Antibody substitutions against the D-alanyl carrier protein of Staphylococcus aureus

The antibody Fv covered a mixed surface of helices and loops on the D-alanyl carrier protein of Staphylococcus aureus: an acidic edge, a loop bearing a serine and a phenylalanine, a hydrophobic patch and a nearby arginine. All structures and outcomes here were computed, and none was checked by experiment.

Target sequence: MEFREQVLNLLAEVAENDIVKENPDVEIFEEGIIDSFQTVGLLLEIQNKLDIEVSIMDFDRDEWATPNKIVEALEELR

Starting antibody: VH: QVQLVQSGAEVKKPGSSVKVSCKASGGTFTNYYIHWVRQAPGQGLEWIGRIILKTGTTNYNQKFKGRATITADKSTSTAYMELSSLRSEDTAVYYCAREDILTNQALDYWGQGTLVTVSS VL: QIQLTQSPSSLSASVGDRVTITCSASSSDVLLYWYQQKPGKAPKAWIYYTSKLASGVPSRFSGSGSGTDYTLTISSLQPEDFATYYCQQLSNYPATFGGGTKVEIK

Folding the sequences together gives this model.
């Protein structure tokens, strides 16, 4: 499975919403698709499933505003 | 500068309802989640619920099971919290507070509070 | 639901004292926030992400912690620090607050 697909599948799982795969440019925080109640869980899943560590201190919702932006950010960190 | 201004104090009888308003100014109204928190006299803070202003999606503390209704009106930049079937233990100061969706810096701005007194 | 237990519920200290208050979470690795509230006023955001000071918060304040145990520390208590401090988590539905710690000046 390609890394992009792994990331999009993980985001769909965390969001419990397939819109992240159907429209990977959707504004996930602005639309509440992933919100404050899911942020810690998202970073833990990224670490557990993709072996990429992202500190909550370095997390930037603007840089992570869409699924495509998250794919790009994680590509740079892998 | 962000400012949240709430409606004035209310005195209500048991069994009635109250609707508190929270008018936002400064910034873009839909860039925030609005939370409602209450504080009974001499007590701590209790979360009631939240609205995602862009979508109108709400989440509620289960304790308020069907009694609380949070809404918003984008045209007036105003959020509302209605609490029905009031009891004496609902006497509290009710706050609205915003959560900036870009910074996630907690509830960074709070309204001045609205005292709701429930007495017979 | 995540329960936050603050300790102590109140304390008295002198100007210049080092003050430490704690918040214990019933589940590990929460997004922990602190608020300062003065009598008759709304709470103010004080510390976010465990250790980051909100805008305008004096550098004598610090936050730390991980897992289930978090602290707010005032290195040298000032008269304007008389307030109640609340911890809050926003990492799990529903959002919850600690019971508060009232800091009084002797």
């Amino acid at each position: 499975m390609e890394f992009r697909e792994q990331v999009l599948n993980l985001l769909a799982e965390v969001a419990e919403n397939d819109i992240v795969k159907e429209n990977p440019d959707v504004e996930i925080f602005e639309e509440g698709i992933i919100d404050s109640f899911q942020t810690v869980g998202l970073l833990l899943e990224i670490q557990n499933k993709l072996d990429i560590e992202v500190s909550i201190m370095d997390f930037d919702r603007d840089e992570w505003a869409t699924p495509n932006k998250i794919v790009e950010a994680l590509e740079e960190l892998r | 500068q962000v400012q949240l201004v709430q409606s004035g104090a209310e005195v209500k009888k048991p069994g009635s309802s109250v609707k508190v308003s929270c008018k936002a100014s400064g910034g873009t109204f839909t860039n925030y989640y609005i939370h409602w928190v209450r504080q009974a006299p001499g007590q701590g803070l209790e979360w009631i619920g939240r609205i995602i202003l862009k979508t109108g999606t709400t989440n509620y503390n289960q304790k308020f099971k069907g009694r609380a209704t949070i809404t918003a009106d984008k045209s007036t930049s105003t959020a509302y919290m209605e609490l029905s079937s009031l009891r004496s233990e609902d006497t509290a100061v009710y706050y609205c507070a915003r959560e900036d969706i870009l910074t996630n810096q907690a509830l960074d701005y709070w309204g001045q509070g609205t005292l709701v007194t429930v007495s017979s | 639901q995540i329960q936050l237990t603050q300790s102590p519920s109140s304390l008295s200290a002198s100007v210049g004292d080092r003050v430490t208050i704690t918040c214990s979470a019933s589940s590990s690795d929460v997004l922990l926030y602190w608020y300062q509230q003065k009598p008759g006023k709304a709470p103010k955001a004080w510390i976010y992400y465990t250790s980051k000071l909100a805008s305008g918060v004096p550098s004598r304040f610090s936050g730390s912690g991980s897992g289930t145990d978090y602290t707010l520390t005032i290195s040298s208590l000032q008269p304007e620090d008389f307030a109640t401090y609340y911890c809050q988590q926003l990492s799990n539905y529903p959002a919850t607050f600690g019971g508060g710690t009232k800091v009084e000046i002797k």

Numbering runs sequentially along each chain rather than following an antibody scheme. Antibody residues are labelled heavy or light, and unlabelled residues belong to the target.

At the start, heavy Lys54 formed salt bridges with Glu30 and Glu31, and heavy Tyr33 hydrogen-bonded to the Phe29 backbone. Both chains surrounded Phe37, while light Tyr49 lay against Ile56 and Met57. Each candidate made two substitutions in the running best, so neither could be credited or blamed alone.

The first candidate combined heavy Glu99Asn with light Asn92Val. The glutamate, in CDR-H3, had a hydrogen bond to Ser36 and a salt bridge with Arg61, whereas light Asn92 only grazed Phe37. Predicted binding was far weaker. The antibody could not be placed reliably, so the new contacts were unknown, but a shorter, neutral side chain may have failed to replace a polar anchor.

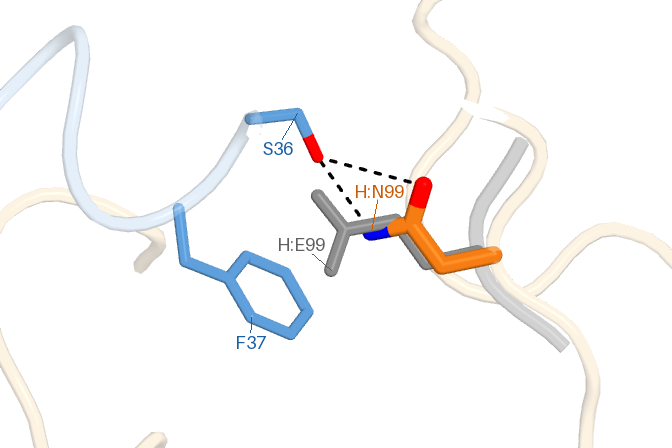
Heavy Glu99Asn is shown near Ser36 and Phe37, with the old binder laid onto the new pose, the old side chain gray, the new one orange and target residues blue. Only one of the repeated predictions is pictured each time, with dashes for its possible hydrogen bonds; the description keeps to bonds found in a majority of the models.

The next candidate carried heavy Asn31Ser and heavy Ile101Val. The asparagine had brushed Glu30, and the isoleucine had rested on Phe29 and Glu30 while its backbone hydrogen-bonded to Arg61. This pair ranked higher and became the running best. Both new residues kept the old contacts, and heavy Lys54 lost its salt bridge to Glu31, so the contacts did not explain the gain.

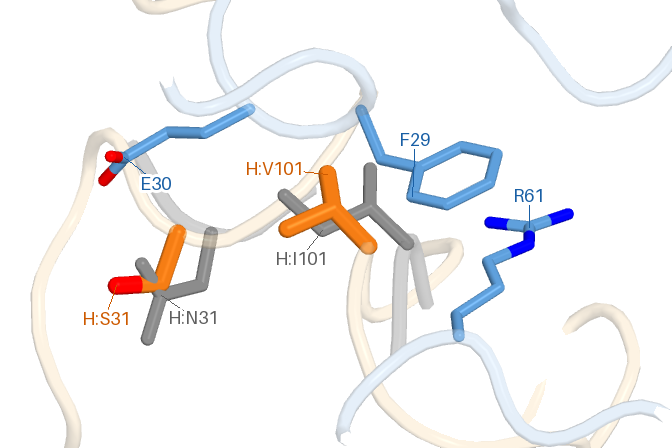
Heavy Ile101Val and heavy Asn31Ser appear with Phe29, Glu30 and Arg61.

Heavy Thr103Gly came with light Tyr93Asn. The threonine had made no lasting contact, and the tyrosine had leaned on Phe37. The predicted effect was positive, and both were carried forward. The backbone of heavy Gly103 now hydrogen-bonded to Arg61, and light Asn93 still met Phe37. Heavy Leu102 reached Phe29 and heavy Gln105 bonded to Thr39, although heavy Glu99 lost its salt bridge. Glycine allows backbone angles that other residues disfavor, which may have let CDR-H3 settle closer.

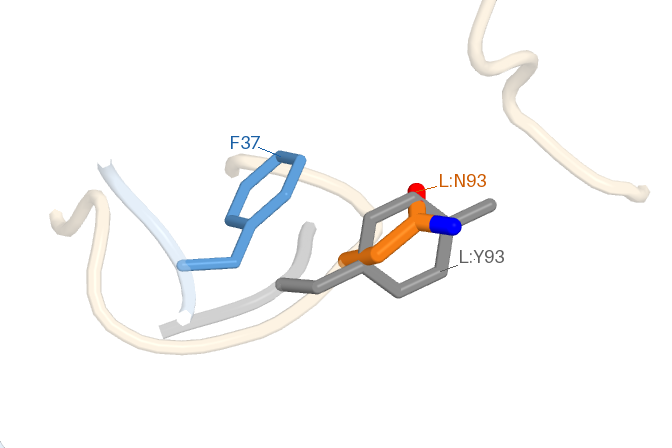
Light Tyr93Asn is shown beside Phe37.

Heavy Val101Asp and light Asn93Gly then altered the valine that touched Phe29 and Arg61 and the asparagine on Phe37. They were predicted to destabilize the complex severely. The antibody sat differently, with heavy Asp101 making no steady contact and light Gly93 bonding backbone to backbone with Phe59. A carboxylate probably suited neither the Phe29 ring nor the acidic edge beside it.

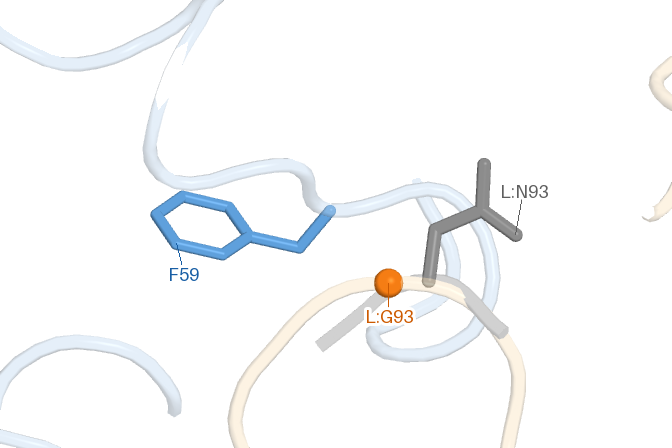
Light Asn93Gly appears with Phe59, the old binder laid onto the new pose.

Another candidate paired heavy Leu102Arg with heavy Gln105Phe. The leucine had lain against Phe29, Arg61 and Asp62, while the glutamine had touched Ser36 and hydrogen-bonded to Thr39 and Arg61. The pair was expected to reduce affinity. The new arginine formed salt bridges with Glu27 and Asp62, but the phenylalanine scarcely reached Arg61. The added charge pairs apparently did not repay the lost hydrogen bonds and packing.

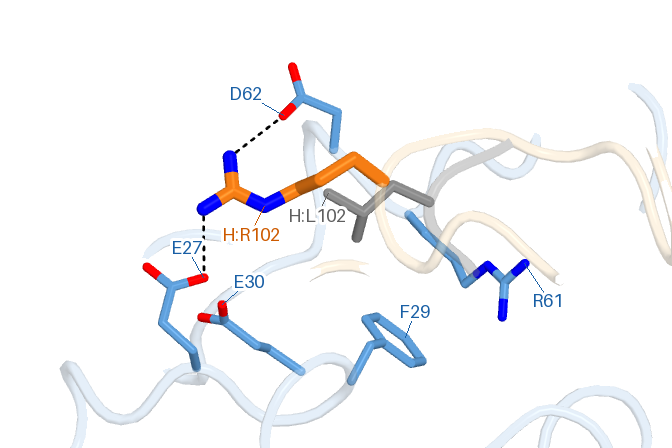
Heavy Leu102Arg is shown among Glu27, Phe29, Glu30, Arg61 and Asp62.

Heavy Gln105Phe was also tried with heavy Gly103Glu, replacing two residues that hydrogen-bonded to Arg61. This candidate ranked far lower. The ring now nestled among Phe29, Ser36, Phe59 and Arg61, but heavy Glu103 only skimmed Arg61 and Asp62, and heavy Lys54 let go of Glu30. Aromatic packing seemed a poor exchange for the polar contacts.

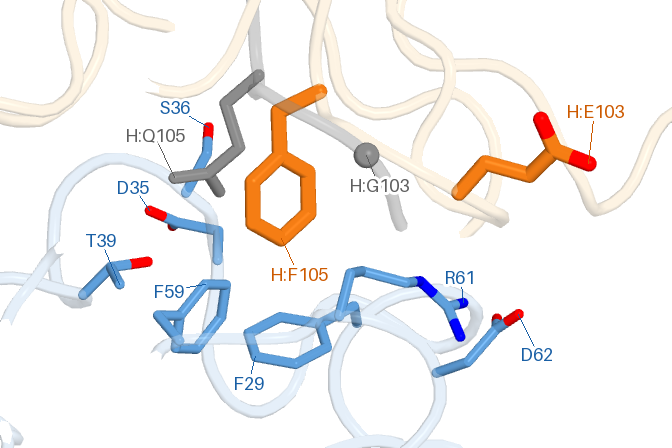
Heavy Gln105Phe and heavy Gly103Glu appear with Phe29, Ser36, Thr39, Phe59, Arg61 and Asp62.

In the following candidate, heavy Gln105Phe accompanied light Leu90Ile, at a leucine that had contacted Ser36 and Phe37. Predicted binding was weaker. The isoleucine kept only Ser36, and the phenylalanine pressed against Ser36, Thr39, Phe59 and Arg61. Heavy Arg50 and heavy Glu99 both lost hydrogen bonds to Ser36, suggesting that the disturbance spread through the polar network.

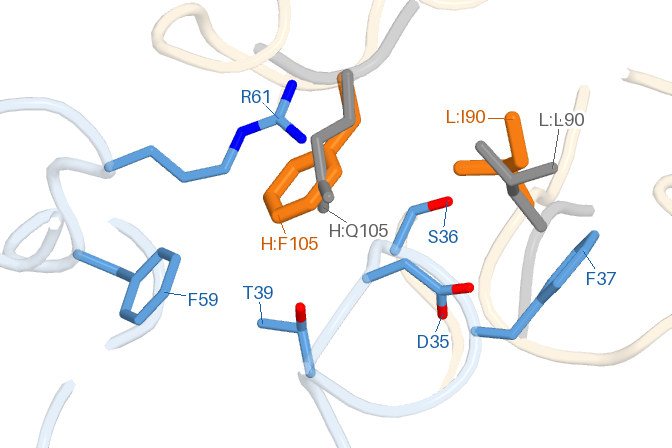
Heavy Gln105Phe and light Leu90Ile are shown with Ser36, Phe37, Thr39, Phe59 and Arg61.

Heavy Ile52Gln and heavy Asn104Trp replaced an isoleucine resting on Gly32 and an asparagine that by then only grazed Arg61. The predicted effect was negative. The glutamine bonded to the backbones of Phe29 and Glu30, and the tryptophan spanned Phe29, Thr39, Ile56 and Trp64. However, heavy Tyr33 lost its hydrogen bond to Phe29 and its contact with Asp35, so the new interactions may have displaced better ones.

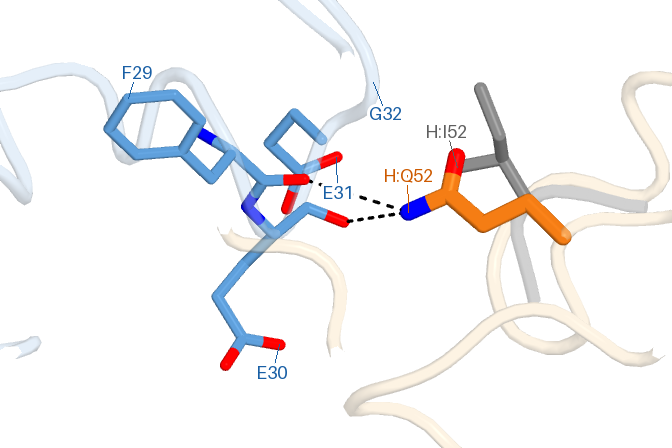
Heavy Ile52Gln appears beside Phe29, Glu30, Glu31 and Gly32.

Heavy Gly103Glu was next combined with light Ser91Gly. The original glycine had bonded to Arg61 through its backbone, and the serine had lightly touched Phe37 and Val40. The candidate ranked lower. Heavy Glu103 kept the backbone bond and light Gly91 remained marginal, but heavy Gln105 lost its bond to Arg61 and heavy Leu102 left Phe29. Both candidates with this glutamate were consistent with a loop that fitted best with glycine.

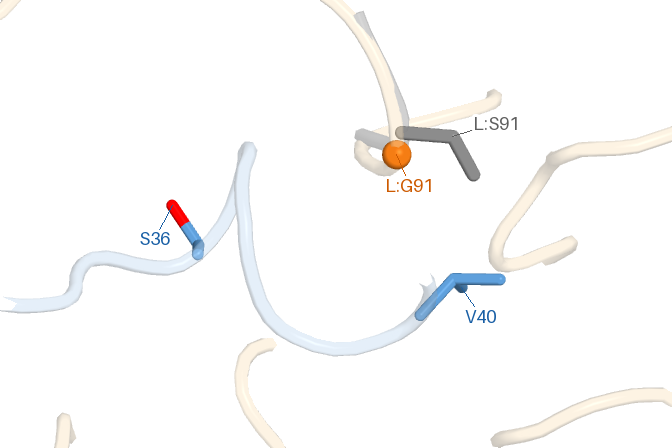
Light Ser91Gly is shown with Ser36 and Val40.

Heavy Leu102Lys and light Lys52Trp changed the leucine on Phe29, Arg61 and Asp62 and a lysine lying against Met57. Predicted binding was essentially unchanged, and the running best stayed. Heavy Lys102 formed salt bridges with Glu27, Glu30 and Asp62, while the tryptophan kept the Met57 contact. As with arginine there, the charge pairs brought no evident benefit, perhaps because charged groups must shed water to form them.

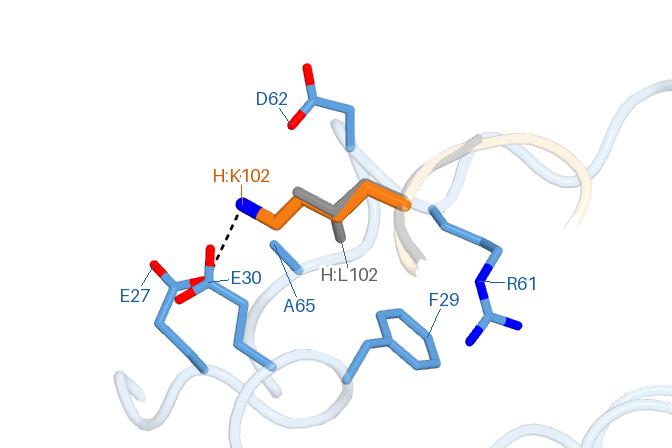
Heavy Leu102Lys appears among Glu27, Phe29, Glu30, Arg61 and Asp62.

Heavy Ser31Tyr and heavy Gln105Trp put aromatic rings in place of the serine near Glu30 and the glutamine bonded to Thr39 and Arg61. The pair was expected to reduce affinity sharply. The tyrosine settled on Glu30, and the tryptophan covered Thr39, Ile56, Phe59 and Arg61 without reproducing the glutamine's hydrogen bonds. Their loss was again a plausible cause.

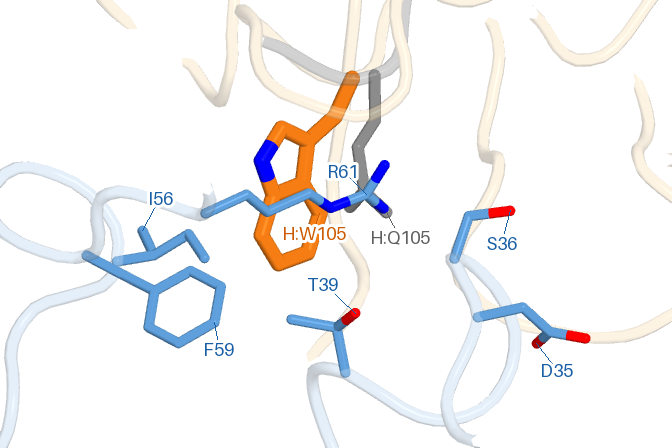
Heavy Gln105Trp is shown with Ser36, Thr39, Ile56, Phe59 and Arg61.

Heavy Glu99Ser was paired with light Ser91Leu. The glutamate had hydrogen-bonded to Ser36, and light Ser91 had sat at the fringe of Phe37 and Val40. The predicted effect was strongly negative. No dependable binding arrangement emerged, leaving it a guess whether the serine was too short or the leucine too bulky.

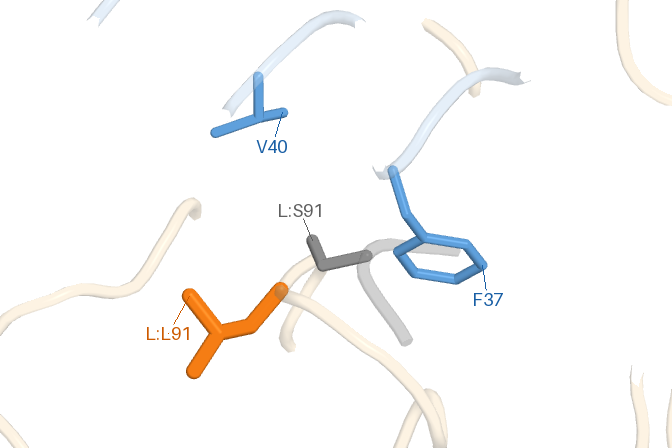
Light Ser91Leu appears near Phe37 and Val40.

Heavy Glu99Leu and light Lys52Tyr replaced the same partner of Ser36 and the lysine on Met57. This candidate ranked far below the running best. Its position on the target was also uncertain. Asparagine, serine and leucine had all accompanied this result, with different companion substitutions, which pointed to the missing glutamate as the likely cause.

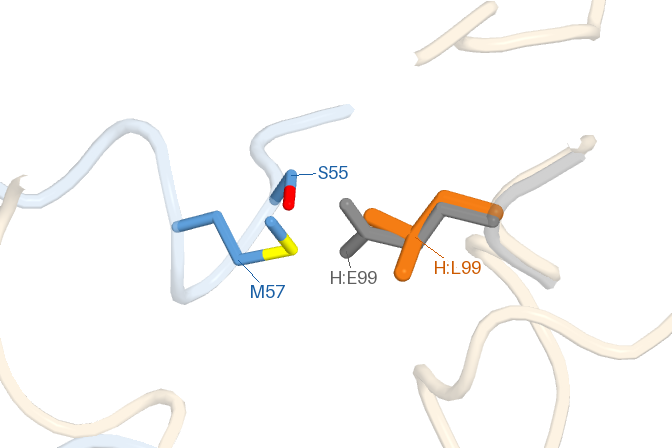
Heavy Glu99Leu is shown with Ser55 and Met57, the old binder laid onto the new pose.

Heavy Arg50His came with light Asn92Gly. The arginine had a salt bridge with Asp35, a hydrogen bond to Ser36 and a contact with Phe37, which the asparagine only brushed. The pair was predicted to stabilize the complex slightly and became the running best. Neither new residue made much contact, but heavy Leu102 gained a backbone-to-backbone bond with Asp62, heavy Gln105 bonded to the Ser36 backbone, and light Ala95 regained Phe37. Smaller residues may have let the neighboring loops seat better, offsetting the lost salt bridge.

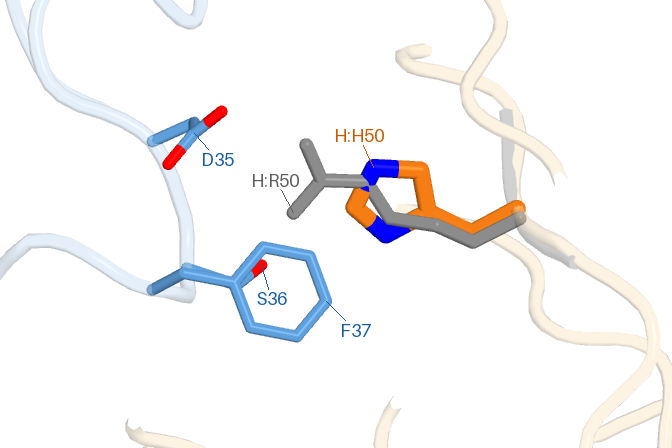
Heavy Arg50His appears beside Asp35, Ser36 and Phe37.

Light Leu90Asn and light Gly92Phe both lay in CDR-L3, where the leucine had rested on Ser36 and Phe37 and the glycine had just reached Phe37. Predicted binding became much weaker. The antibody adopted another pose, with light Asn90 on Ile56 and Met57 and light Phe92 on Arg61. Removing a hydrophobic contact and adding bulk nearby probably spoiled the pocket for Phe37.

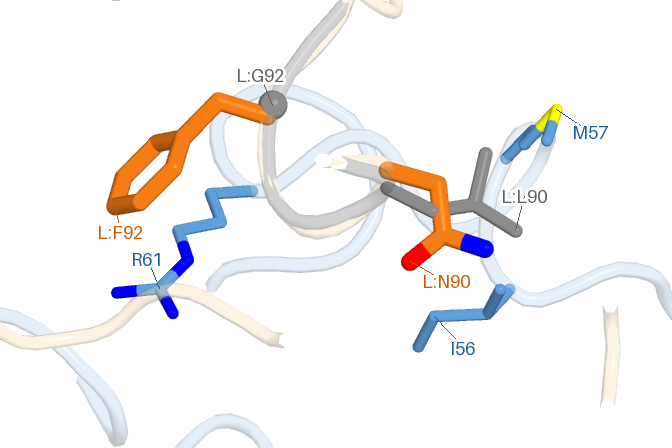
Light Leu90Asn and light Gly92Phe are shown with Ile56, Met57 and Arg61, the old binder laid onto the new pose.

Heavy Gln105Phe was then joined with light Gly92Ser. The glutamine had hydrogen-bonded to Ser36, Thr39 and Arg61, and the glycine had grazed Phe37. The candidate ranked far lower. The serine stayed peripheral and the ring lay against Thr39, Ile56, Phe59 and Arg61, while heavy Val101 and heavy Leu102 both left Phe29. The ring seemed to cost both hydrogen bonds and the fit of the loop.

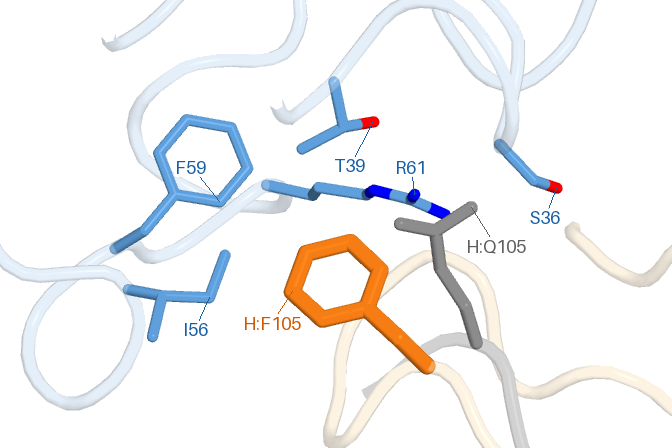
Heavy Gln105Phe appears with Ser36, Thr39, Ile56, Phe59 and Arg61.

The best design overall carried heavy Asn31Ser, heavy Arg50His, heavy Ile101Val, heavy Thr103Gly, light Asn92Gly and light Tyr93Asn. It ranked far higher than the start, and its interface was predicted with confidence.

Final antibody: VH: QVQLVQSGAEVKKPGSSVKVSCKASGGTFTSYYIHWVRQAPGQGLEWIGHIILKTGTTNYNQKFKGRATITADKSTSTAYMELSSLRSEDTAVYYCAREDVLGNQALDYWGQGTLVTVSS VL: QIQLTQSPSSLSASVGDRVTITCSASSSDVLLYWYQQKPGKAPKAWIYYTSKLASGVPSRFSGSGSGTDYTLTISSLQPEDFATYYCQQLSGNPATFGGGTKVEIK

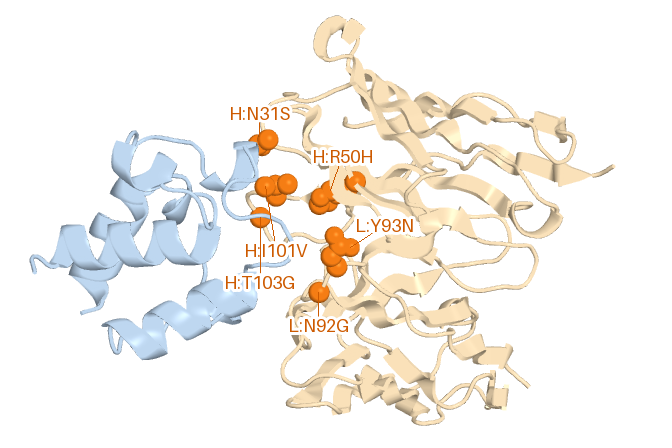
The whole final complex is shown with the target pale blue, the binder pale orange and the side chains that differ from the start as orange spheres.

Taken together, the predictions favored a polar core in CDR-H3, with heavy Glu99 bonding to Ser36 and heavy Gln105 to Ser36, Thr39 and Arg61. Around it they favored aliphatic side chains at heavy 101 and 102 against Phe29, though lysine was tolerated at the latter, and glycine at heavy 103. Phe37 was best enclosed by heavy Trp47, light Leu90, light Asn93 and light Ala95, with smaller residues accepted at heavy 50 and light 92. Heavy Tyr33 and heavy Lys54 held the acidic edge, and light Leu31 and light Tyr49 the hydrophobic patch, although these were never varied.

Within the limits of paired substitutions, the predictions argued against replacing heavy Glu99 or light Leu90, placing aromatic rings at heavy 105, and adding acids at heavy 101 or 103. They favored preserving the central hydrogen bonds and giving the loops room over adding bulk or salt bridges.